# Shaping a minibinder against O-acetyl-ADP-ribose deacetylase 1

The target is O-acetyl-ADP-ribose deacetylase 1 from Pantoea vagans.

Target sequence: MKKITVIQGDITKVSAEAIVNAANSSLLGGGGVDGAIHRAGGPVILAECQLIRNRQGGCKVGDAVITGAGNLPADYVIHTVGPRWSDGRHDEDALLKRAYQSCFKLVDYHGIKTVSFPNISTGIYGFPKERAATIALDVIKHCIAENRTLENVNLVCFDAENYDLYLKLLN

Starting binder sequence: MTPEESALIVRFLAFAQNQEDEEFKRQFQQLVDIWDEGDSETRRRVEGVAVLLGLMLARGATEEEVLAQLRASVEELQ

A model of the two together, with the target as the first chain:
């Protein structure tokens, strides 16, 4: 509870040491949170994403990469790629879990104390919202228990439905 | 990929994130999807399109001219 804060709002306005981006595997940018992060952070984040694309060809579903944060109120952006929802029989639960785990590996490696997460895969990617929220909270609680240096995880929801789901599941 | 080409790609991508025109956003999303679903040759062609569009912007192309070329390039890649 003290380490998990649920916020309804614009993730680009929430101060944190790291901001997680719901990216696509190309790292080219996109709509939703991805577009908002690049608009607010400025082109340096896209330039760092280009270097990552040159080196490794993007970011696979379930993986995460890290960049600077440009003009965002953060030191880092952690770009992760959640799965597209099909019918739940294509490892979607496991891939979503892996995306959160990959983010926390980078949090641990960089000694990050405060991280903000958007909702991952529940927009155009179609992951059922309550199912995704349940998976996210399970992974976050597990990772917080194992990490002693994290001070706070912000769960920043653009929409009221995802926000209300987190409040319900935390109570 | 040269530093110059990378800078042109970034110029286009930054421009694209700031577009509010719905047709532009639709065409940009199609370009992203083509990259995501494509093989290495297709991905190289998508990056070539981004270089071209970035160069057009560097030379003062209007938003309408960039959209027209983006639409044409997406059609050709499909």
């Amino acid at each position: 509870m003290k380490k998990i804060t649920v916020i309804q709002g614009d993730i680009t306005k929430v101060s944190a040491e790291a901001i997680v981006n719901a990216a696509n595997s190309s790292l080219l940018g996109g709509g939703g949170v991805d577009g908002a992060i690049h608009r607010a952070g400025g082109p340096v984040i896209l330039a760092e994403c280009q270097l990552i694309r040159n080196r490794q060809g993007g970011c696979k579903v379930g993986d995460a990469v890290i960049t600077g944060a440009g003009n965002l109120p953060a030191d880092y952006v952690i770009h992760t790629v959640g799965p597209r929802w099909s019918d739940g029989r294509h490892d979607e639960d496991a891939l979503l879990k892996r995306a959160y785990q990959s983010c926390f590996k980078l949090v641990d490696y960089h000694g990050i104390k405060t991280v903000s997460f958007p909702n991952i895969s529940t927009g155009i990617y179609g992951f059922p919202k309550e199912r995704a929220a349940t998976i996210a909270l399970d992974v976050i609680k597990h990772c917080i228990a194992e990490n002693r240096t994290l001070e706070n995880v912000n769960l920043v929801c653009f929409d009221a439905e995802n926000y209300d789901l987190y409040l319900k599941l935390l109570n | 990929m040269t530093p110059e080409e990378s800078a042109l790609i970034v110029r286009f991508l930054a421009f694209a994130q700031n577009q509010e025109d719905e047709e532009f956003k639709r065409q940009f999303q199609q370009l992203v999807d083509i990259w995501d679903e494509g093989d290495s040759e297709t991905r190289r062609r998508v990056e070539g399109v981004a270089v071209l569009l970035g160069l057009m912007l560097a030379r003062g192309a209007t938003e309408e001219e960039v959209l027209a070329q983006l639409r044409a390039s997406v059609e050709e890649l499909q």

All structures and binding effects here are computed predictions that only experiments could confirm.

## Contacts across the helical face

If the starting binder, our first baseline, acquires Ile9→Leu + Asp36→Glu + Glu47→His, which way does binding move? Sharply downward, the prediction says. In the baseline, Ile9 rests against target Gln50, Asp36 hydrogen-bonds to target Ser25, and Glu47 forms a salt bridge with target Arg53. The variant cannot be placed reliably on the target, and no single mutation can be blamed.

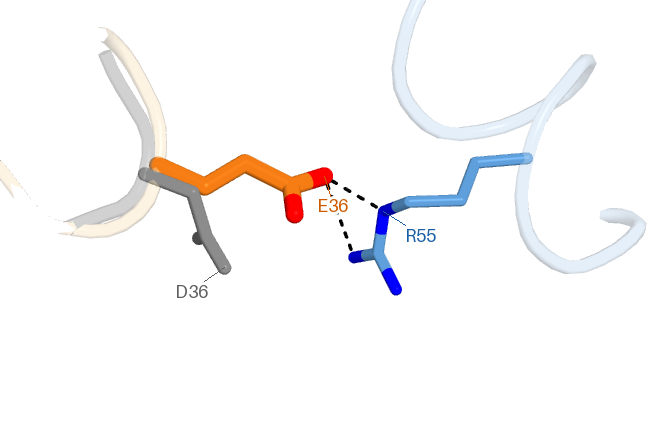
Asp36→Glu near target Arg55, with the old binder overlaid on the new pose, the old side chain gray, the new one orange and the target blue. Dashes in these pictures mark polar contacts in a single prediction; the text counts only contacts that most of the models share.

Does Leu13→Arg + Val32→Gln weaken binding? Yes, the predicted loss is large. Binder Leu13 lies against target Leu28 and Leu46, and binder Val32 against target Asn24 and Leu28. No dependable complex emerges, perhaps because polar replacements suit these leucines poorly.

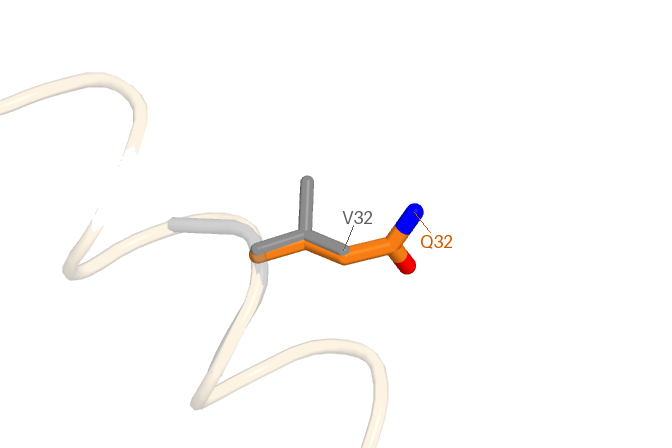
Val32→Gln, with the old binder overlaid on the new pose and no target residue close enough to draw.

Is the Phe28→Tyr variant worth synthesizing for tighter binding? No, it is predicted to bind worse. Binder Phe28 only grazes target Leu28, Gly29 and Gly30, whereas tyrosine hydrogen-bonds to that leucine's backbone. Elsewhere, binder Asp36 loses its bond to target Ser25, which may offset the gain.

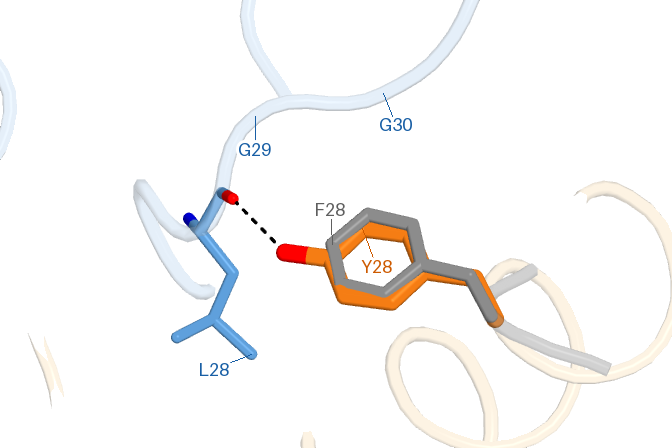
Phe28→Tyr beside target Leu28, Gly29 and Gly30.

How does Trp35→Asn compare with the baseline? It is expected to bind about equally well and is not adopted. Tryptophan covers target Ser26, Leu28, Arg53 and Gly57. Asparagine still touches the serine and leucine and hydrogen-bonds to the serine, as binder Asp36 now does too, while binder Ser6 bonds to target Asn54. These polar gains may compensate for the missing ring.

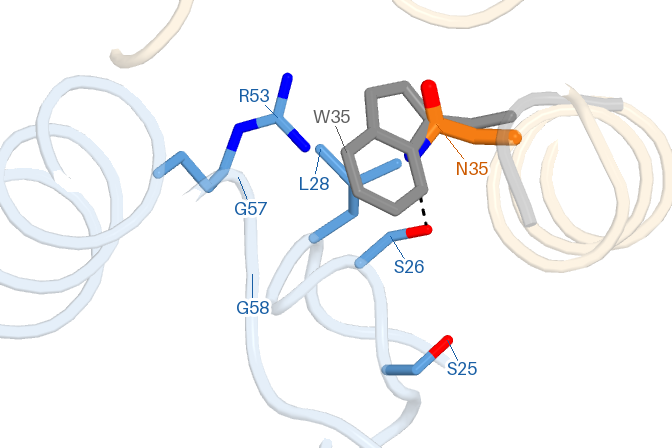
Trp35→Asn among target Ser26, Leu28, Arg53 and Gly57.

## Along the target's loops and neighbouring helices

How does Gln17→Tyr affect the thermodynamic favourability of binding? It falls steeply in the prediction. Glutamine hydrogen-bonds to the backbone of target Leu28 and Gly30 and sits against target Gly29 and His38. With tyrosine the binding mode is uncertain; a rigid ring may be too bulky here.

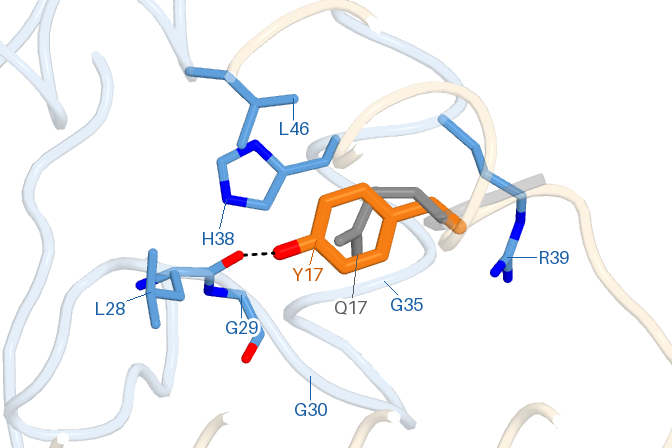
Gln17→Tyr near target Leu28, Gly29, Gly30 and His38.

Suppose the baseline takes on Val32→Leu: where does binding go? Far downward, by the computed estimate. Valine fits against target Asn24 and Leu28, while the leucine variant finds no convincing placement. Both side chains are hydrophobic, which suggests that size or branching matters.

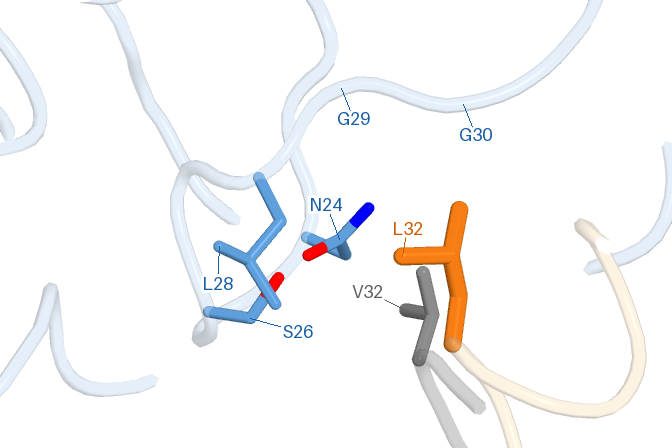
Val32→Leu beside target Asn24 and Leu28.

Does Asn18→Gln + Trp35→Tyr + Asp36→Glu weaken binding? Yes, predicted binding drops greatly. Binder Asn18 only brushes target Arg39, but the other mutations alter the tryptophan's broad contact and the aspartate's bond to target Ser25. Without a trustworthy complex, the contacts cannot explain the drop.

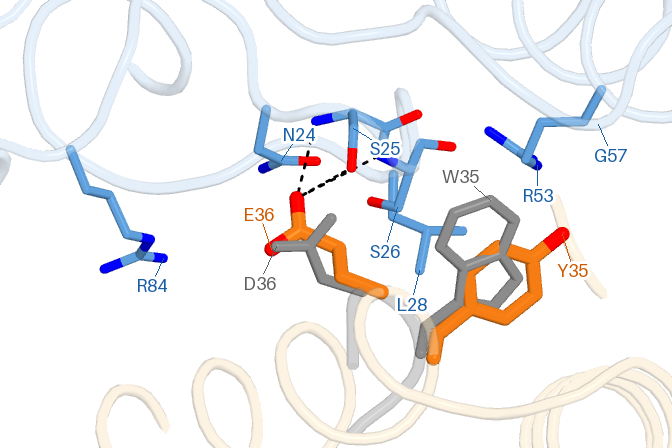
Trp35→Tyr + Asp36→Glu near target Ser25, Ser26, Leu28 and Arg53.

Is Ile9→Ser + Val10→Phe + Leu13→Met worth making for a tighter grip? No, it is expected to bind far worse. The original side chains form a nonpolar strip against target Leu28, Leu46, Ala47 and Gln50. Reshaping it may spoil the fit, although the variant's placement is too uncertain to tell.

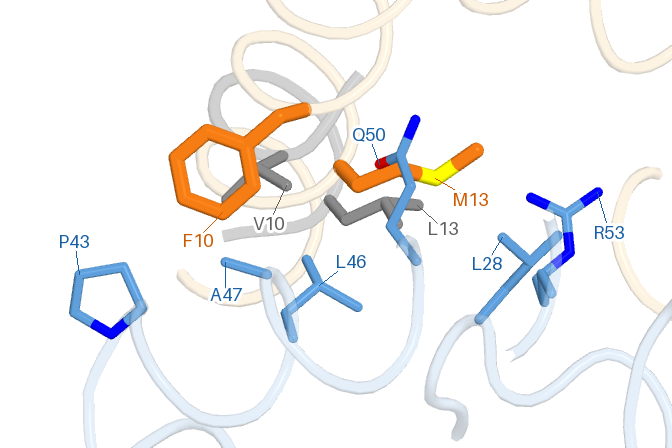
Val10→Phe + Leu13→Met facing target Leu28, Leu46, Ala47 and Gln50.

How does Arg43→Tyr fare against the baseline? It is predicted to underperform by a wide margin. This arginine, on the binder's third helix, scarcely reaches target Gly57, yet replacing it leaves no reliable bound arrangement. So faint a contact does not explain the result.

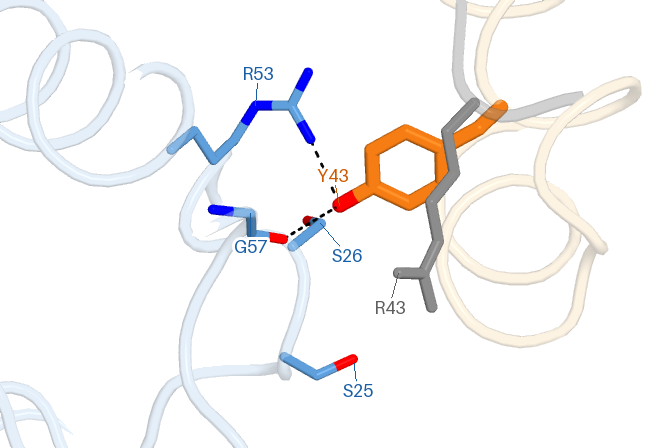
Arg43→Tyr near target Arg53 and Gly57.

## The binder's N-terminal edge

What does Ser6→Gln do to the favourability of binding? The computed favourability goes down sharply. Serine lightly touches target Gln50 and Asn54. Glutamine settles against target Gln50, and binder Phe28 against target Leu28, but binder Asp36 loses its bond to target Ser25. The longer side chain may shift how the binder sits.

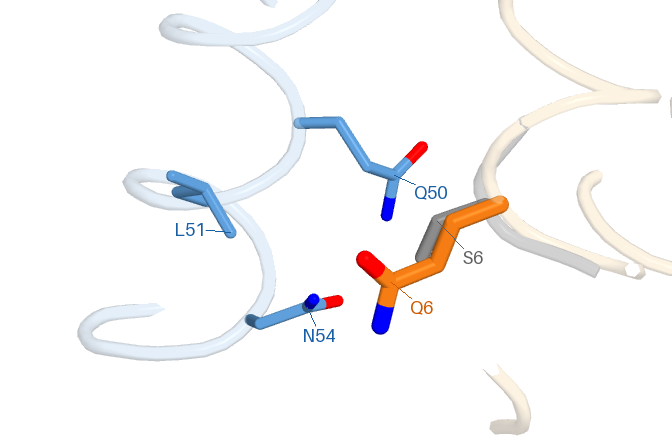
Ser6→Gln beside target Gln50, Leu51 and Asn54.

If the baseline acquires Met1→Ser + Ser6→Asn, which way does binding move? Slightly upward, the prediction says, and this variant becomes the baseline. Both original residues merely skim target Gln50 and Asn54. Both replacements hydrogen-bond to target Asn54, and binder Asn6 also leans on target Gln50. Short polar groups seem to suit these amides, though neither mutation is tested alone.

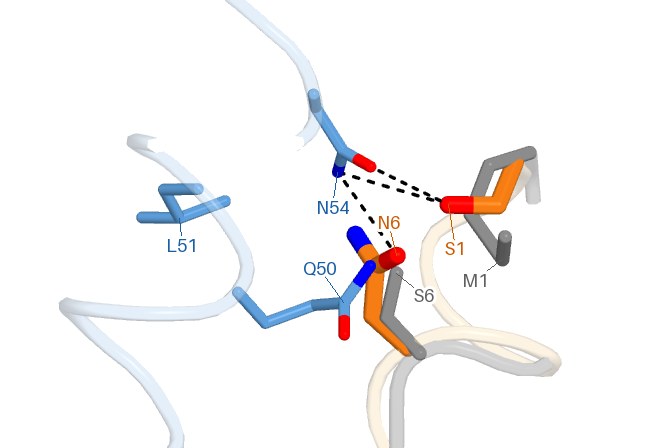
Met1→Ser + Ser6→Asn beside target Gln50, Leu51 and Asn54.

## Around target Leu28, Gln50 and Arg53

Does Phe28→Tyr + Gln29→Asp + Glu47→Asp weaken binding? No, it is predicted to strengthen it, and all three mutations join the baseline. Binder position 28 goes from touching target Leu28 to hydrogen-bonding with its backbone. Binder Glu47, which by now bonds to target Gln50, gives way to an aspartate that forms a salt bridge with target Arg53. Position 29 has no lasting contact before or after.

Binder Asn6 and Val10 also gain contacts with target Gln50, while binder Trp35 leaves target Leu28 and Arg53. Since Phe28→Tyr alone looks worse in the starting design, its effect may depend on context, or its companions may outweigh it.

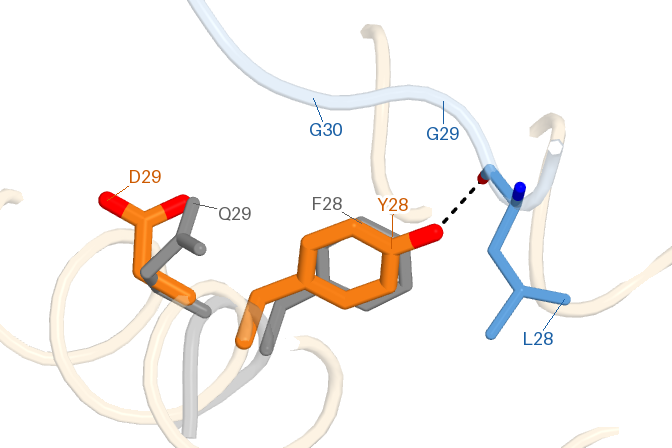
Phe28→Tyr + Gln29→Asp with target Leu28, Gly29 and Gly30.

Is Ile9→Gln worth synthesizing for tighter binding? No, its predicted binding is far worse. Glutamine trades isoleucine's packing against target Gln50 for a hydrogen bond. Meanwhile, the bonds from binder Ser1 to target Asn54 and from binder Asn6 to target Gln50 disappear, so the new amide may compete with its neighbours.

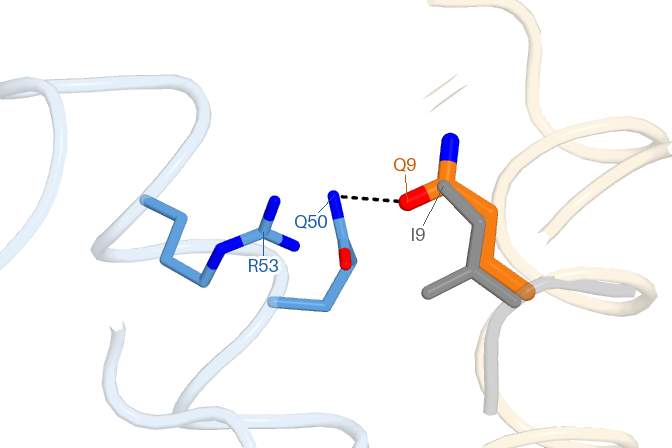
Ile9→Gln beside target Gln50 and Arg53.

How does Trp35→Tyr measure up to the baseline? It is expected to fall far short. Tryptophan now lies over target Ser25, Ser26 and Gly57; tyrosine meets target Ser26, Leu28 and Arg53, hydrogen-bonding to the arginine. Binder Asn18 and Asp36 gain contacts, while binder Val10 leaves target Gln50. These changes do not clearly explain the loss, nor does size, given that the smaller asparagine is tolerated in the starting design.

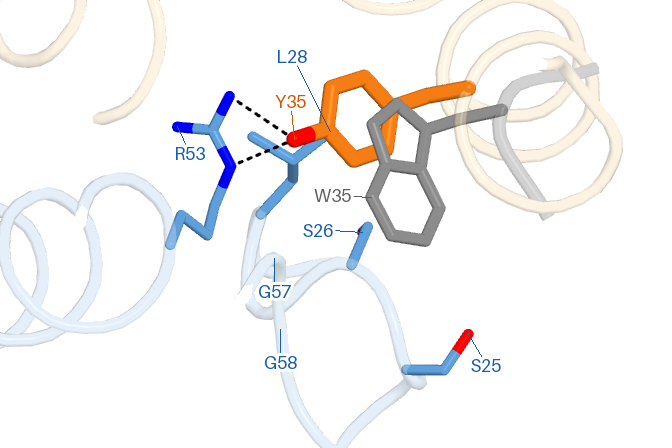
Trp35→Tyr among target Ser25, Ser26, Leu28, Arg53 and Gly57.

## The target's glycine-rich loop

How does Gln17→Met affect the thermodynamic favourability of binding? It goes up in the prediction, and the mutation enters the baseline. Methionine gives up glutamine's hydrogen bonds to the target loop but nestles against target Gly30 as well as Gly29 and His38, keeping its own backbone bond to target Arg39. A slim, flexible side chain may fit where tyrosine does not, and cost less to strip of water than an amide.

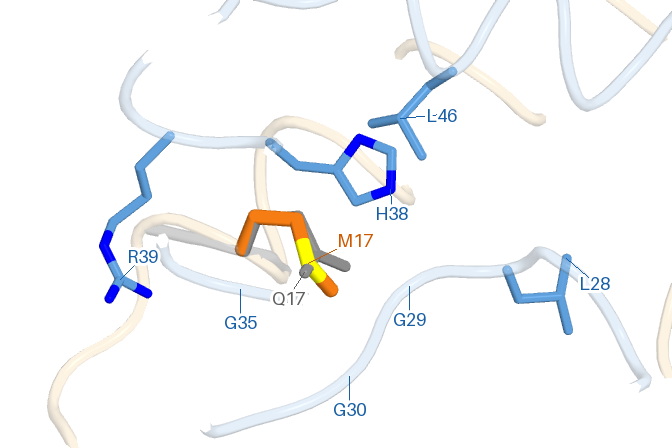
Gln17→Met near target Gly29, Gly30, His38 and Arg39.

Suppose the baseline takes on Ser1→Met + Tyr28→Arg: where does binding go? Far downward, by the computed estimate. Methionine loses serine's hydrogen bonds to target Gln50 and Asn54. Arginine loses tyrosine's bond to the target Leu28 backbone and only grazes target Gly30 and Gly31. Binder Met17 and Val32 also lose some packing. Either mutation could be responsible.

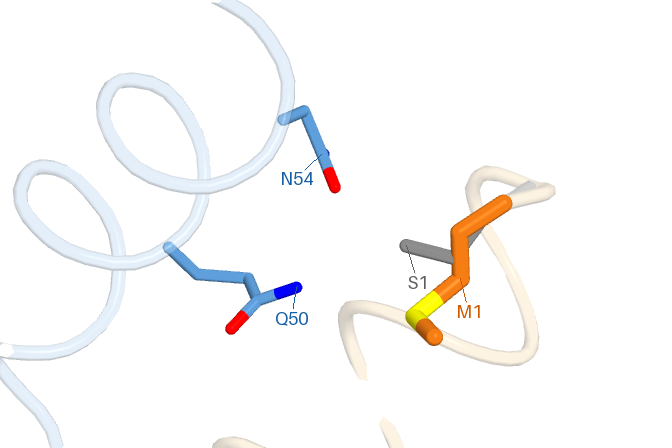
Ser1→Met beside target Gln50 and Asn54.

## The whole interface

The best design carries Met1→Ser + Ser6→Asn + Gln17→Met + Phe28→Tyr + Gln29→Asp + Glu47→Asp. It is predicted to bind far better than the start, with a confidently modelled interface.

Final binder sequence: STPEENALIVRFLAFAMNQEDEEFKRQYDQLVDIWDEGDSETRRRVDGVAVLLGLMLARGATEEEVLAQLRASVEELQ

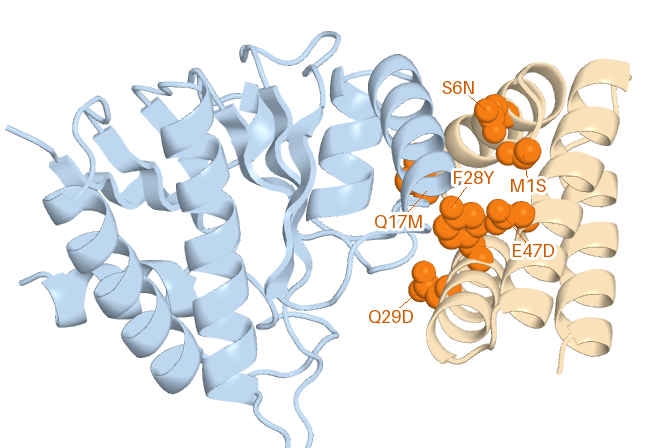
The final complex, with the target pale blue, the binder pale orange and side chains that differ from the start as orange spheres.

The predictions favour a nonpolar centre, with binder Ile9, Val10, Leu13 and Val32 fitted around target Leu28, Leu46, Ala47 and Gln50. Beside it, they favour a flexible methionine at binder position 17 against the glycine-rich loop, and tryptophan at 35 over target Ser25 and Ser26, with asparagine a possible alternative.

Around that centre, they favour short polar side chains: binder Ser1 and Asn6 for target Gln50 and Asn54, and binder Asp33, Asp36 and Asp47 for target Arg84, Ser25 and Arg53, respectively. Binder Asp33 is never varied, and binder Tyr28 has support only in combination.

They argue against tyrosine at binder positions 17, 35 and 43, glutamine at 6 and 9, and leucine at 32. On this surface, a new hydrogen bond is best weighed against the contacts lost elsewhere.